Nanobody design against a PD-(D/E)XK nuclease family transposase

Target transposase sequence: MTTAELFVEATKKNYQFPFRGMINIIDLWELSVQNLDLVFKSLNADYKKSEEESLLSAQTKESEELSEKIEIVKYIVNEKLAEKKAKEDAKKNREMKQRLLEIKAKRQDAALEGLSDAELDKMIQAME

Starting nanobody sequence: QVQLQESGGGLVQPGGSLRLSCAASGFTFRHHSMNWVRQAPGEGREWVSSITPGFAIPYYADSVKGRFTIARDNVKNTLYLLMDSLKSDDTAVYYCARDDSVVLRTIEGIDSWGQGTQVTVSS

Predicted complex (target, then binder):
Amino acid sequence: MTTAELFVEATKKNYQFPFRGMINIIDLWELSVQNLDLVFKSLNADYKKSEEESLLSAQTKESEELSEKIEIVKYIVNEKLAEKKAKEDAKKNREMKQRLLEIKAKRQDAALEGLSDAELDKMIQAME
Amino acid sequence: QVQLQESGGGLVQPGGSLRLSCAASGFTFRHHSMNWVRQAPGEGREWVSSITPGFAIPYYADSVKGRFTIARDNVKNTLYLLMDSLKSDDTAVYYCARDDSVVLRTIEGIDSWGQGTQVTVSS
């Protein structure tokens, strides 16, 4: 079963997640990693309880749904962490590029500042 | 009692392949994320790969991506790692591990470890 099938199933069954009440799968994407961990801990506690209270088998559907919700939360957390890392790497690249461009601009200005007044006047007059 | 037993390690030449297996018992295997973690001589433990329960979504460390394949068989309660294009840097003890955390890609969430199986890549 693919990631897409997981999210289609969760949408079709209108899965609800505990966070200051009940929220839907779309709302999970708006939560911080810290808040998603709270959702995970709540679901995991319910999951462990469902496994402990069923000696006669009957709770497999409940424990299965909780396991699927936990998998969804884990997926979202790991996607958010991967996105954060990618943004940090891109920011570092942009900052280095900007610094290199500033160095080049400084060298160009220094070359111009090394000209005499007569040389500058010649350049200015040539632009007439 | 959670039990994880690895097998399939051995000596292989660079460029070779191995398949590791991990037999799991004492818990509902199909409901847990499972991991492979390795430890090279004189080094700390390094997360290698994870696989999620029912949907079997795989995750890989950059160092093994494209060369290793993680798989699970929820009927046989067995975790696998198919290792291709092996390098000397892959020499390590490989551990099967169960996760009890929301964050994958780390060893901090691992609550159960196997005994390990040695993989040695040398010419």

The site considered here was a mostly helical surface of the target, formed by residues from Asp37 to Glu51 and from Ser67 to Lys85, together with the N-terminus and the loop residue Gln59. It mixed charged, polar and hydrophobic side chains.

All complexes were modelled and all outcomes predicted from them; nothing was measured. Residues are numbered sequentially along each chain, not by an antibody scheme. Each step mutated the incumbent, the best binder so far, and was compared with it. The first incumbent was the starting nanobody, which could not be placed reliably on the target.

In step 1, introducing Ser101→Asp into CDR3 lowered the binder's predicted affinity. The mutation put a negative charge beside the binder's own Asp99 and Asp100, but neither version had a dependable pose, so no contact could explain the loss.

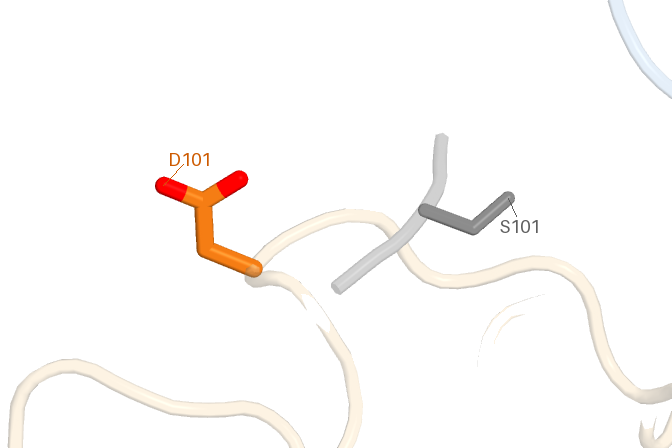
Ser101→Asp, with the old binder laid onto the new pose and no target residue near enough to draw; close-ups show old side chains in gray, new ones in orange and target residues in blue. Dashes in these pictures mark polar contacts in a single prediction; the discussion ignores those that don't recur across predictions.

In step 2, Arg30→Lys in CDR1 with Asp100→Asn in CDR3 was unfavorable for predicted binding. The first mutation kept a positive charge and the second removed a negative one. The binder's placement remained uncertain, and their effects could not be separated.

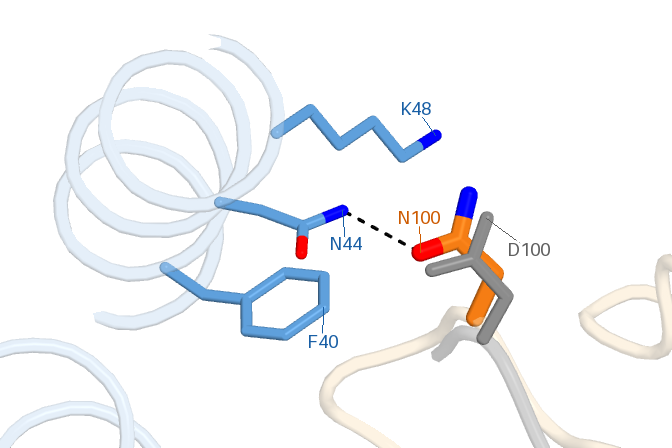
Asp100→Asn with target Phe40, Asn44 and Lys48.

Step 3 swapped in Arg30→Tyr, again with Asp100→Asn, and the nanobody ended up a weaker predicted binder. The shared loss of the aspartate may have hurt both variants, but both also lacked the arginine, and neither gave trustworthy contacts.

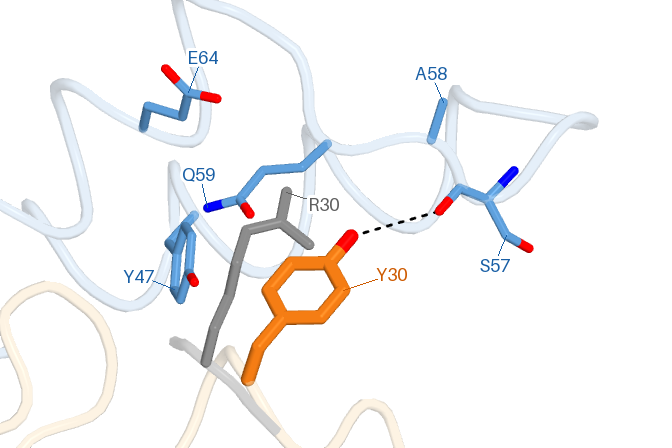
Arg30→Tyr with target Tyr47, Gln59 and Glu64.

In step 4, the modelled interaction of the variant carrying Thr52→Lys and Pro53→Arg lost strength against the incumbent. Two long, positively charged side chains replaced compact ones in CDR2 without settling the binder on the target.

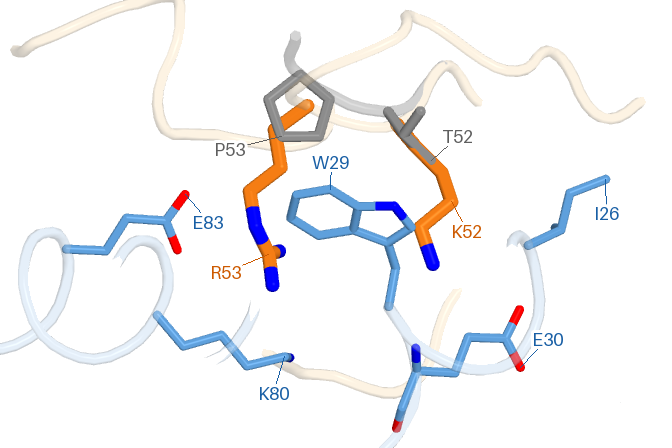
Thr52→Lys and Pro53→Arg with target Trp29, Glu30 and Glu83, the old binder laid onto the new pose.

In step 5, introducing Arg30→Met alone lowered the computed affinity. This isolated the CDR1 position and suggested that the arginine's charge or hydrogen bonding was useful, although the model was too uncertain to identify a partner.

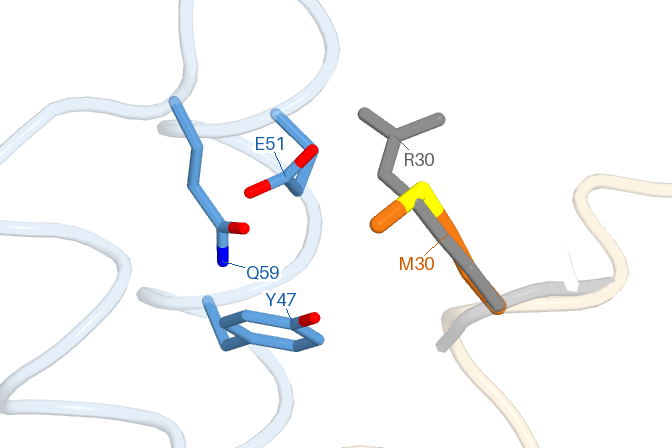
Arg30→Met with target Tyr47, Glu51 and Gln59, the old binder laid onto the new pose.

In step 6, Thr52→Lys in CDR2 with Leu104→Thr in CDR3 was predicted to be unfavorable for binding. Again no clear binding mode emerged. Lysine at binder position 52 had now appeared in two weaker variants, but never alone.

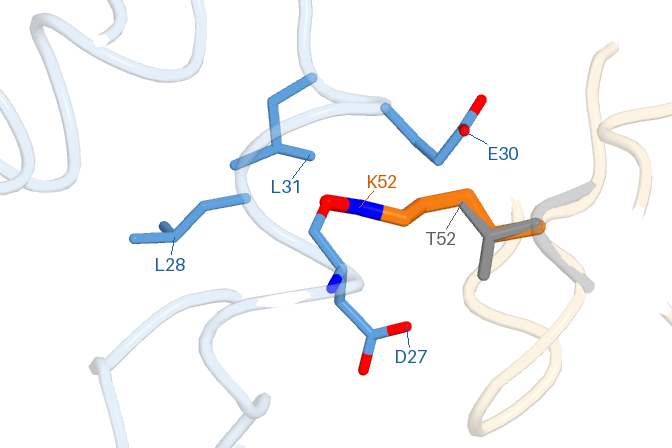
Thr52→Lys with target Asp27, Leu28, Glu30 and Leu31, the old binder laid onto the new pose.

Step 7 swapped in His31→Phe in CDR1 and Pro53→Arg in CDR2, giving a weaker predicted binder. Both mutations added bulk, but the pose was too doubtful to offer a reason. The starting nanobody remained the incumbent.

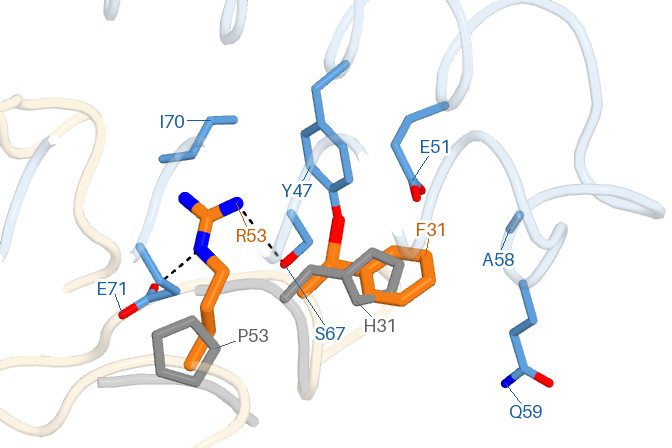
His31→Phe and Pro53→Arg with target Tyr47, Glu51, Ile70 and Glu71.

In step 8, the modelled interaction of the variant with His32→Tyr in CDR1 and Arg105→Thr in CDR3 gained strength over the incumbent. The binder now took a credible pose, in which Tyr32 only grazed target Lys48 and Thr105 lightly brushed target Asn78. Such slight contacts did not explain the gain. Removing a long cation may have eased the approach to a surface bearing several lysines, but neither mutation was tested alone. Both were carried forward.

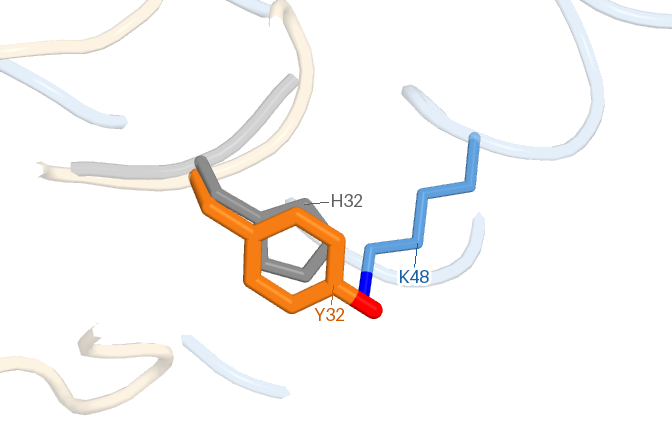
His32→Tyr with target Lys48, the old binder laid onto the new pose.

In step 9, introducing Leu104→Asn into CDR3 left predicted affinity about the same. The leucine had rested against target Lys74 and Asn78, with a backbone hydrogen bond to Asn78; the asparagine hydrogen-bonded to Lys74 instead. Binder Tyr59 gained packing on target Asn78 and binder Ser101 a backbone hydrogen bond to target Lys74, while packing on target Glu64 and Val73 was lost. The exchanges apparently balanced, and the incumbent kept Leu104.

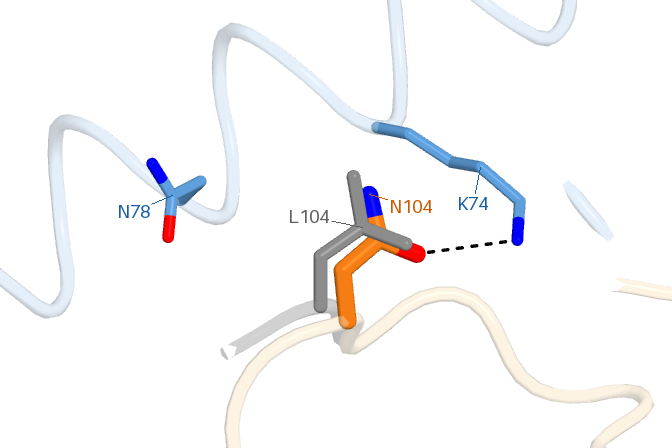
Leu104→Asn with target Lys74 and Asn78.

In step 10, Pro53→Gly in CDR2 was strongly favorable for predicted binding. The proline had made only glancing contact with target Glu71 and Lys74, whereas the glycine formed a backbone hydrogen bond to Glu71. Proline lacks an amide hydrogen and restricts the backbone, so glycine plausibly supplied both a donor and the freedom to use it. In CDR3, Val102 also gained a backbone hydrogen bond to target Asn78.

The improvement came even though binder Phe55 lost its contact with target Glu64 and its backbone bond to target Glu71, and binder Ile57 stopped packing against Glu71. Arginine at position 53 had also removed the proline, but with far more bulk, alongside other mutations and in an earlier background. Gly53 was carried forward.

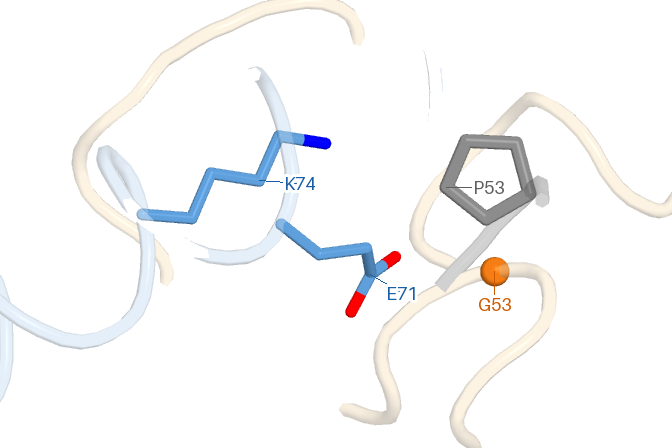
Pro53→Gly with target Glu71 and Lys74.

Step 11 swapped Gly54→Thr and Phe55→Ile into CDR2, and the nanobody ended up a stronger predicted binder. Gly54 had scarcely reached target Glu71, while Thr54 made a backbone hydrogen bond to it. Phe55 had lain against target Met1, Leu6, Glu68 and Glu71; Ile55 exchanged Glu68 for Thr3 and kept the rest. A branched aliphatic side chain may have fitted the target's N-terminal patch better than a flat ring, though the new hydrogen bond could equally have been responsible. The pair joined the incumbent.

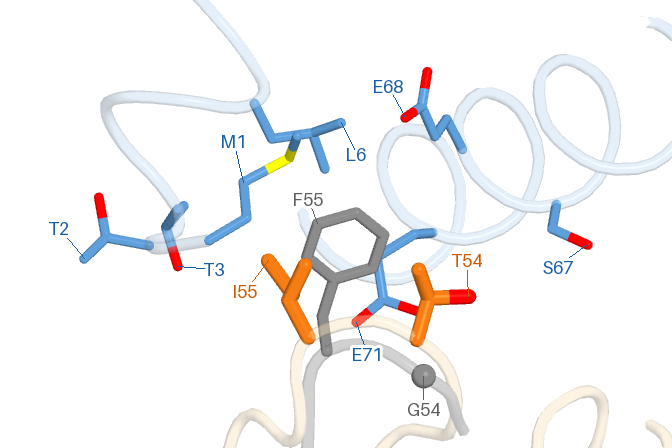
Gly54→Thr and Phe55→Ile with target Met1, Thr3, Leu6, Glu68 and Glu71.

In step 12, the computed interaction of the Val103→Leu variant kept roughly the strength of the incumbent. This CDR3 valine had packed against target Leu81, whereas the larger leucine only skimmed target Lys74, Val77 and Leu81. CDR1 gained contacts, including a salt bridge from Arg30 to target Glu64, and its His31 moved its hydrogen bond from target Asn44 to Tyr47. Binder Thr52 lost its hydrogen bond to target Glu71, and binder Asp62 its salt bridge with target Lys85. The extra bulk seemed merely to redistribute contacts, and Val103 stayed.

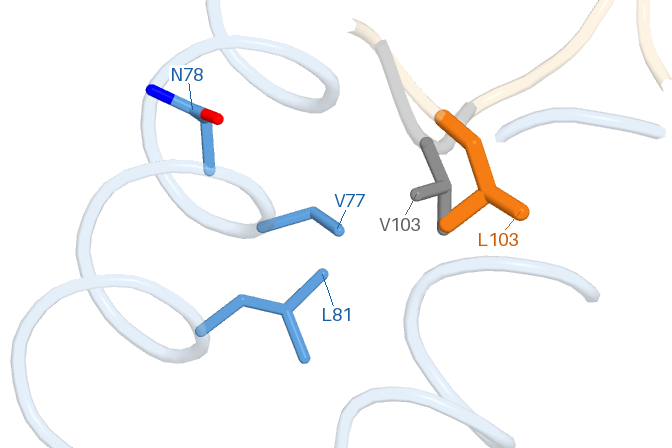
Val103→Leu with target Val77, Asn78 and Leu81.

In step 13, introducing Ile55→Leu in CDR2 and Ser101→Ala in CDR3 left expected affinity essentially unchanged. Leu55 kept the isoleucine's partners, adding target Thr2 and a backbone hydrogen bond to target Glu71. Ser101 had been in faint contact with target Phe40 and Lys74, and Ala101 made a backbone hydrogen bond to Lys74. Binder Arg30 and His31 changed contacts much as in step 12, while binder Thr52 lost its bond to target Glu71 and binder Val102 its packing on target Val73. Gains and losses appeared to cancel, and neither mutation was kept.

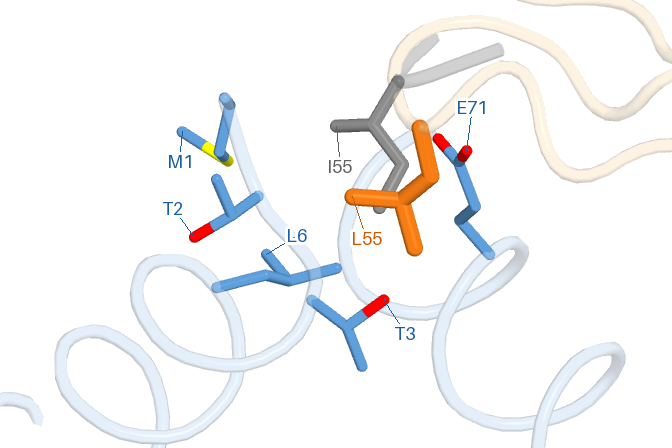
Ile55→Leu with target Met1, Thr2, Thr3, Leu6 and Glu71.

In step 14, Ile55→Phe with Thr105→Arg, which restored two starting residues, was unfavorable for predicted binding. In CDR2, the phenylalanine gave up target Thr3 for Glu68. In CDR3, the arginine found no stable partner where the threonine had brushed target Asn78. The salt bridge from framework Asp62 to target Lys85 also disappeared. The result agreed with steps 8 and 11 without showing which reversal was costly, and the incumbent stood.

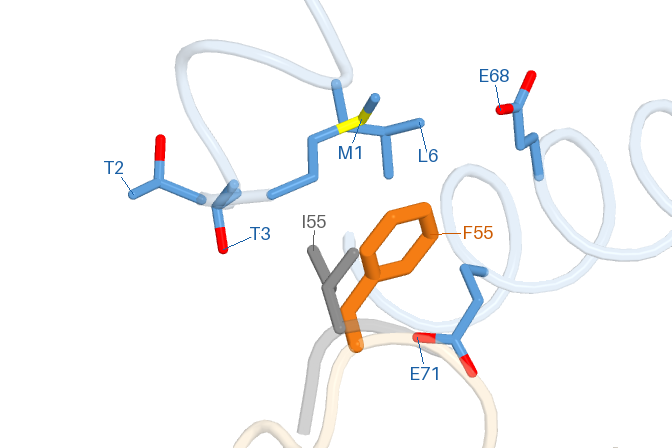
Ile55→Phe with target Met1, Thr3, Leu6, Glu68 and Glu71.

Step 15 swapped Ser33→Asp into CDR1 and produced a weaker predicted binder. The serine's hydrogen bond to target Lys74 became a salt bridge, binder Arg30 paired with target Glu51, and binder His31 packed against target Lys48 and Glu51. However, hydrogen bonds were lost from binder Thr28, His31 and Thr54 to target Glu51, Asn44 and Glu71, respectively. A carboxylate is costly to strip of water, and the new ion pairs probably did not repay that cost and the disrupted bonds. Ser33 stayed.

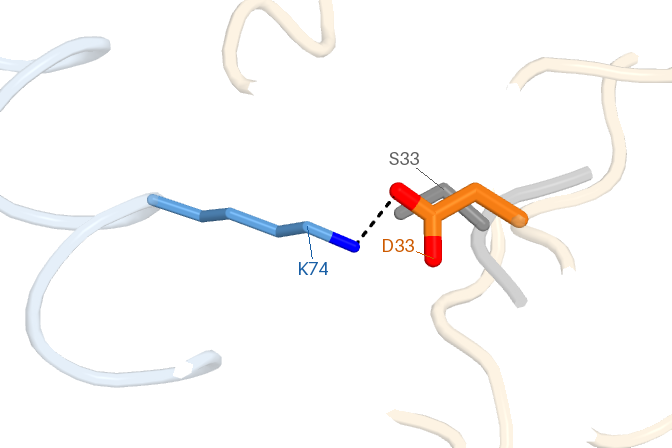
Ser33→Asp with target Lys74.

The best design overall was the incumbent from step 11, carrying His32→Tyr, Pro53→Gly, Gly54→Thr, Phe55→Ile and Arg105→Thr. It was predicted to bind far better than the start, through a confidently modelled interface.

Final nanobody sequence: QVQLQESGGGLVQPGGSLRLSCAASGFTFRHYSMNWVRQAPGEGREWVSSITGTIAIPYYADSVKGRFTIARDNVKNTLYLLMDSLKSDDTAVYYCARDDSVVLTTIEGIDSWGQGTQVTVSS

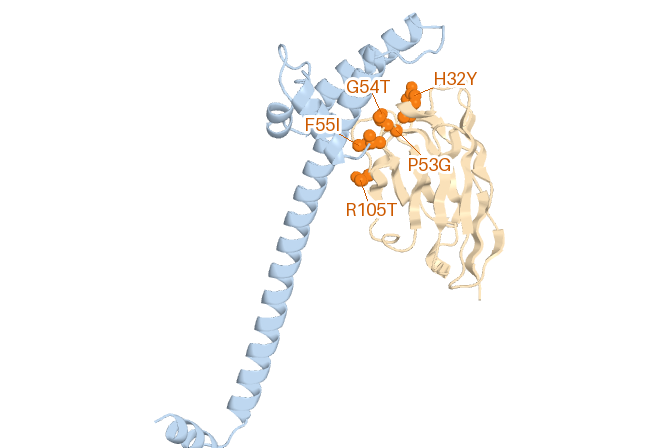
The whole final complex, with the target in pale blue, the binder in pale orange and side chains that differ from the start as orange spheres.

Against this target, the predictions favored a CDR2 able to hydrogen-bond to target Glu71, as Thr52 and Thr54 did in the final model. Glycine at binder position 53 gave the only gain traceable to a single mutation. Position 55 suited a branched aliphatic residue against target Met1, Thr3 and Leu6, while binder Ile57 covered target Thr3 and Tyr75, and binder Tyr59 met target Asn78. In CDR3, the favored design used aliphatic side chains: Val102 among target Asp37, Phe40, Val73, Lys74 and Val77, Val103 on target Leu81, and Leu104 on target Asn78, which also took backbone hydrogen bonds from the loop.

Polar binder residues completed the interface: Thr28 with target Glu51, Arg30 with target Gln59, His31 with target Asn44 and Tyr47, a small neutral Ser33 with target Lys74, Asp100 with target Asn44 and Lys48, and Asp62 with target Lys85. In the binder, the predictions argued against proline at 53, aspartate at 33, and phenylalanine at 55 combined with arginine at 105. Less certainly, they disfavored replacing Arg30 or putting long cations at 52 and 53. New contacts brought no predicted benefit in the variants that gave up established hydrogen bonds to target Asn44 and Glu71 together.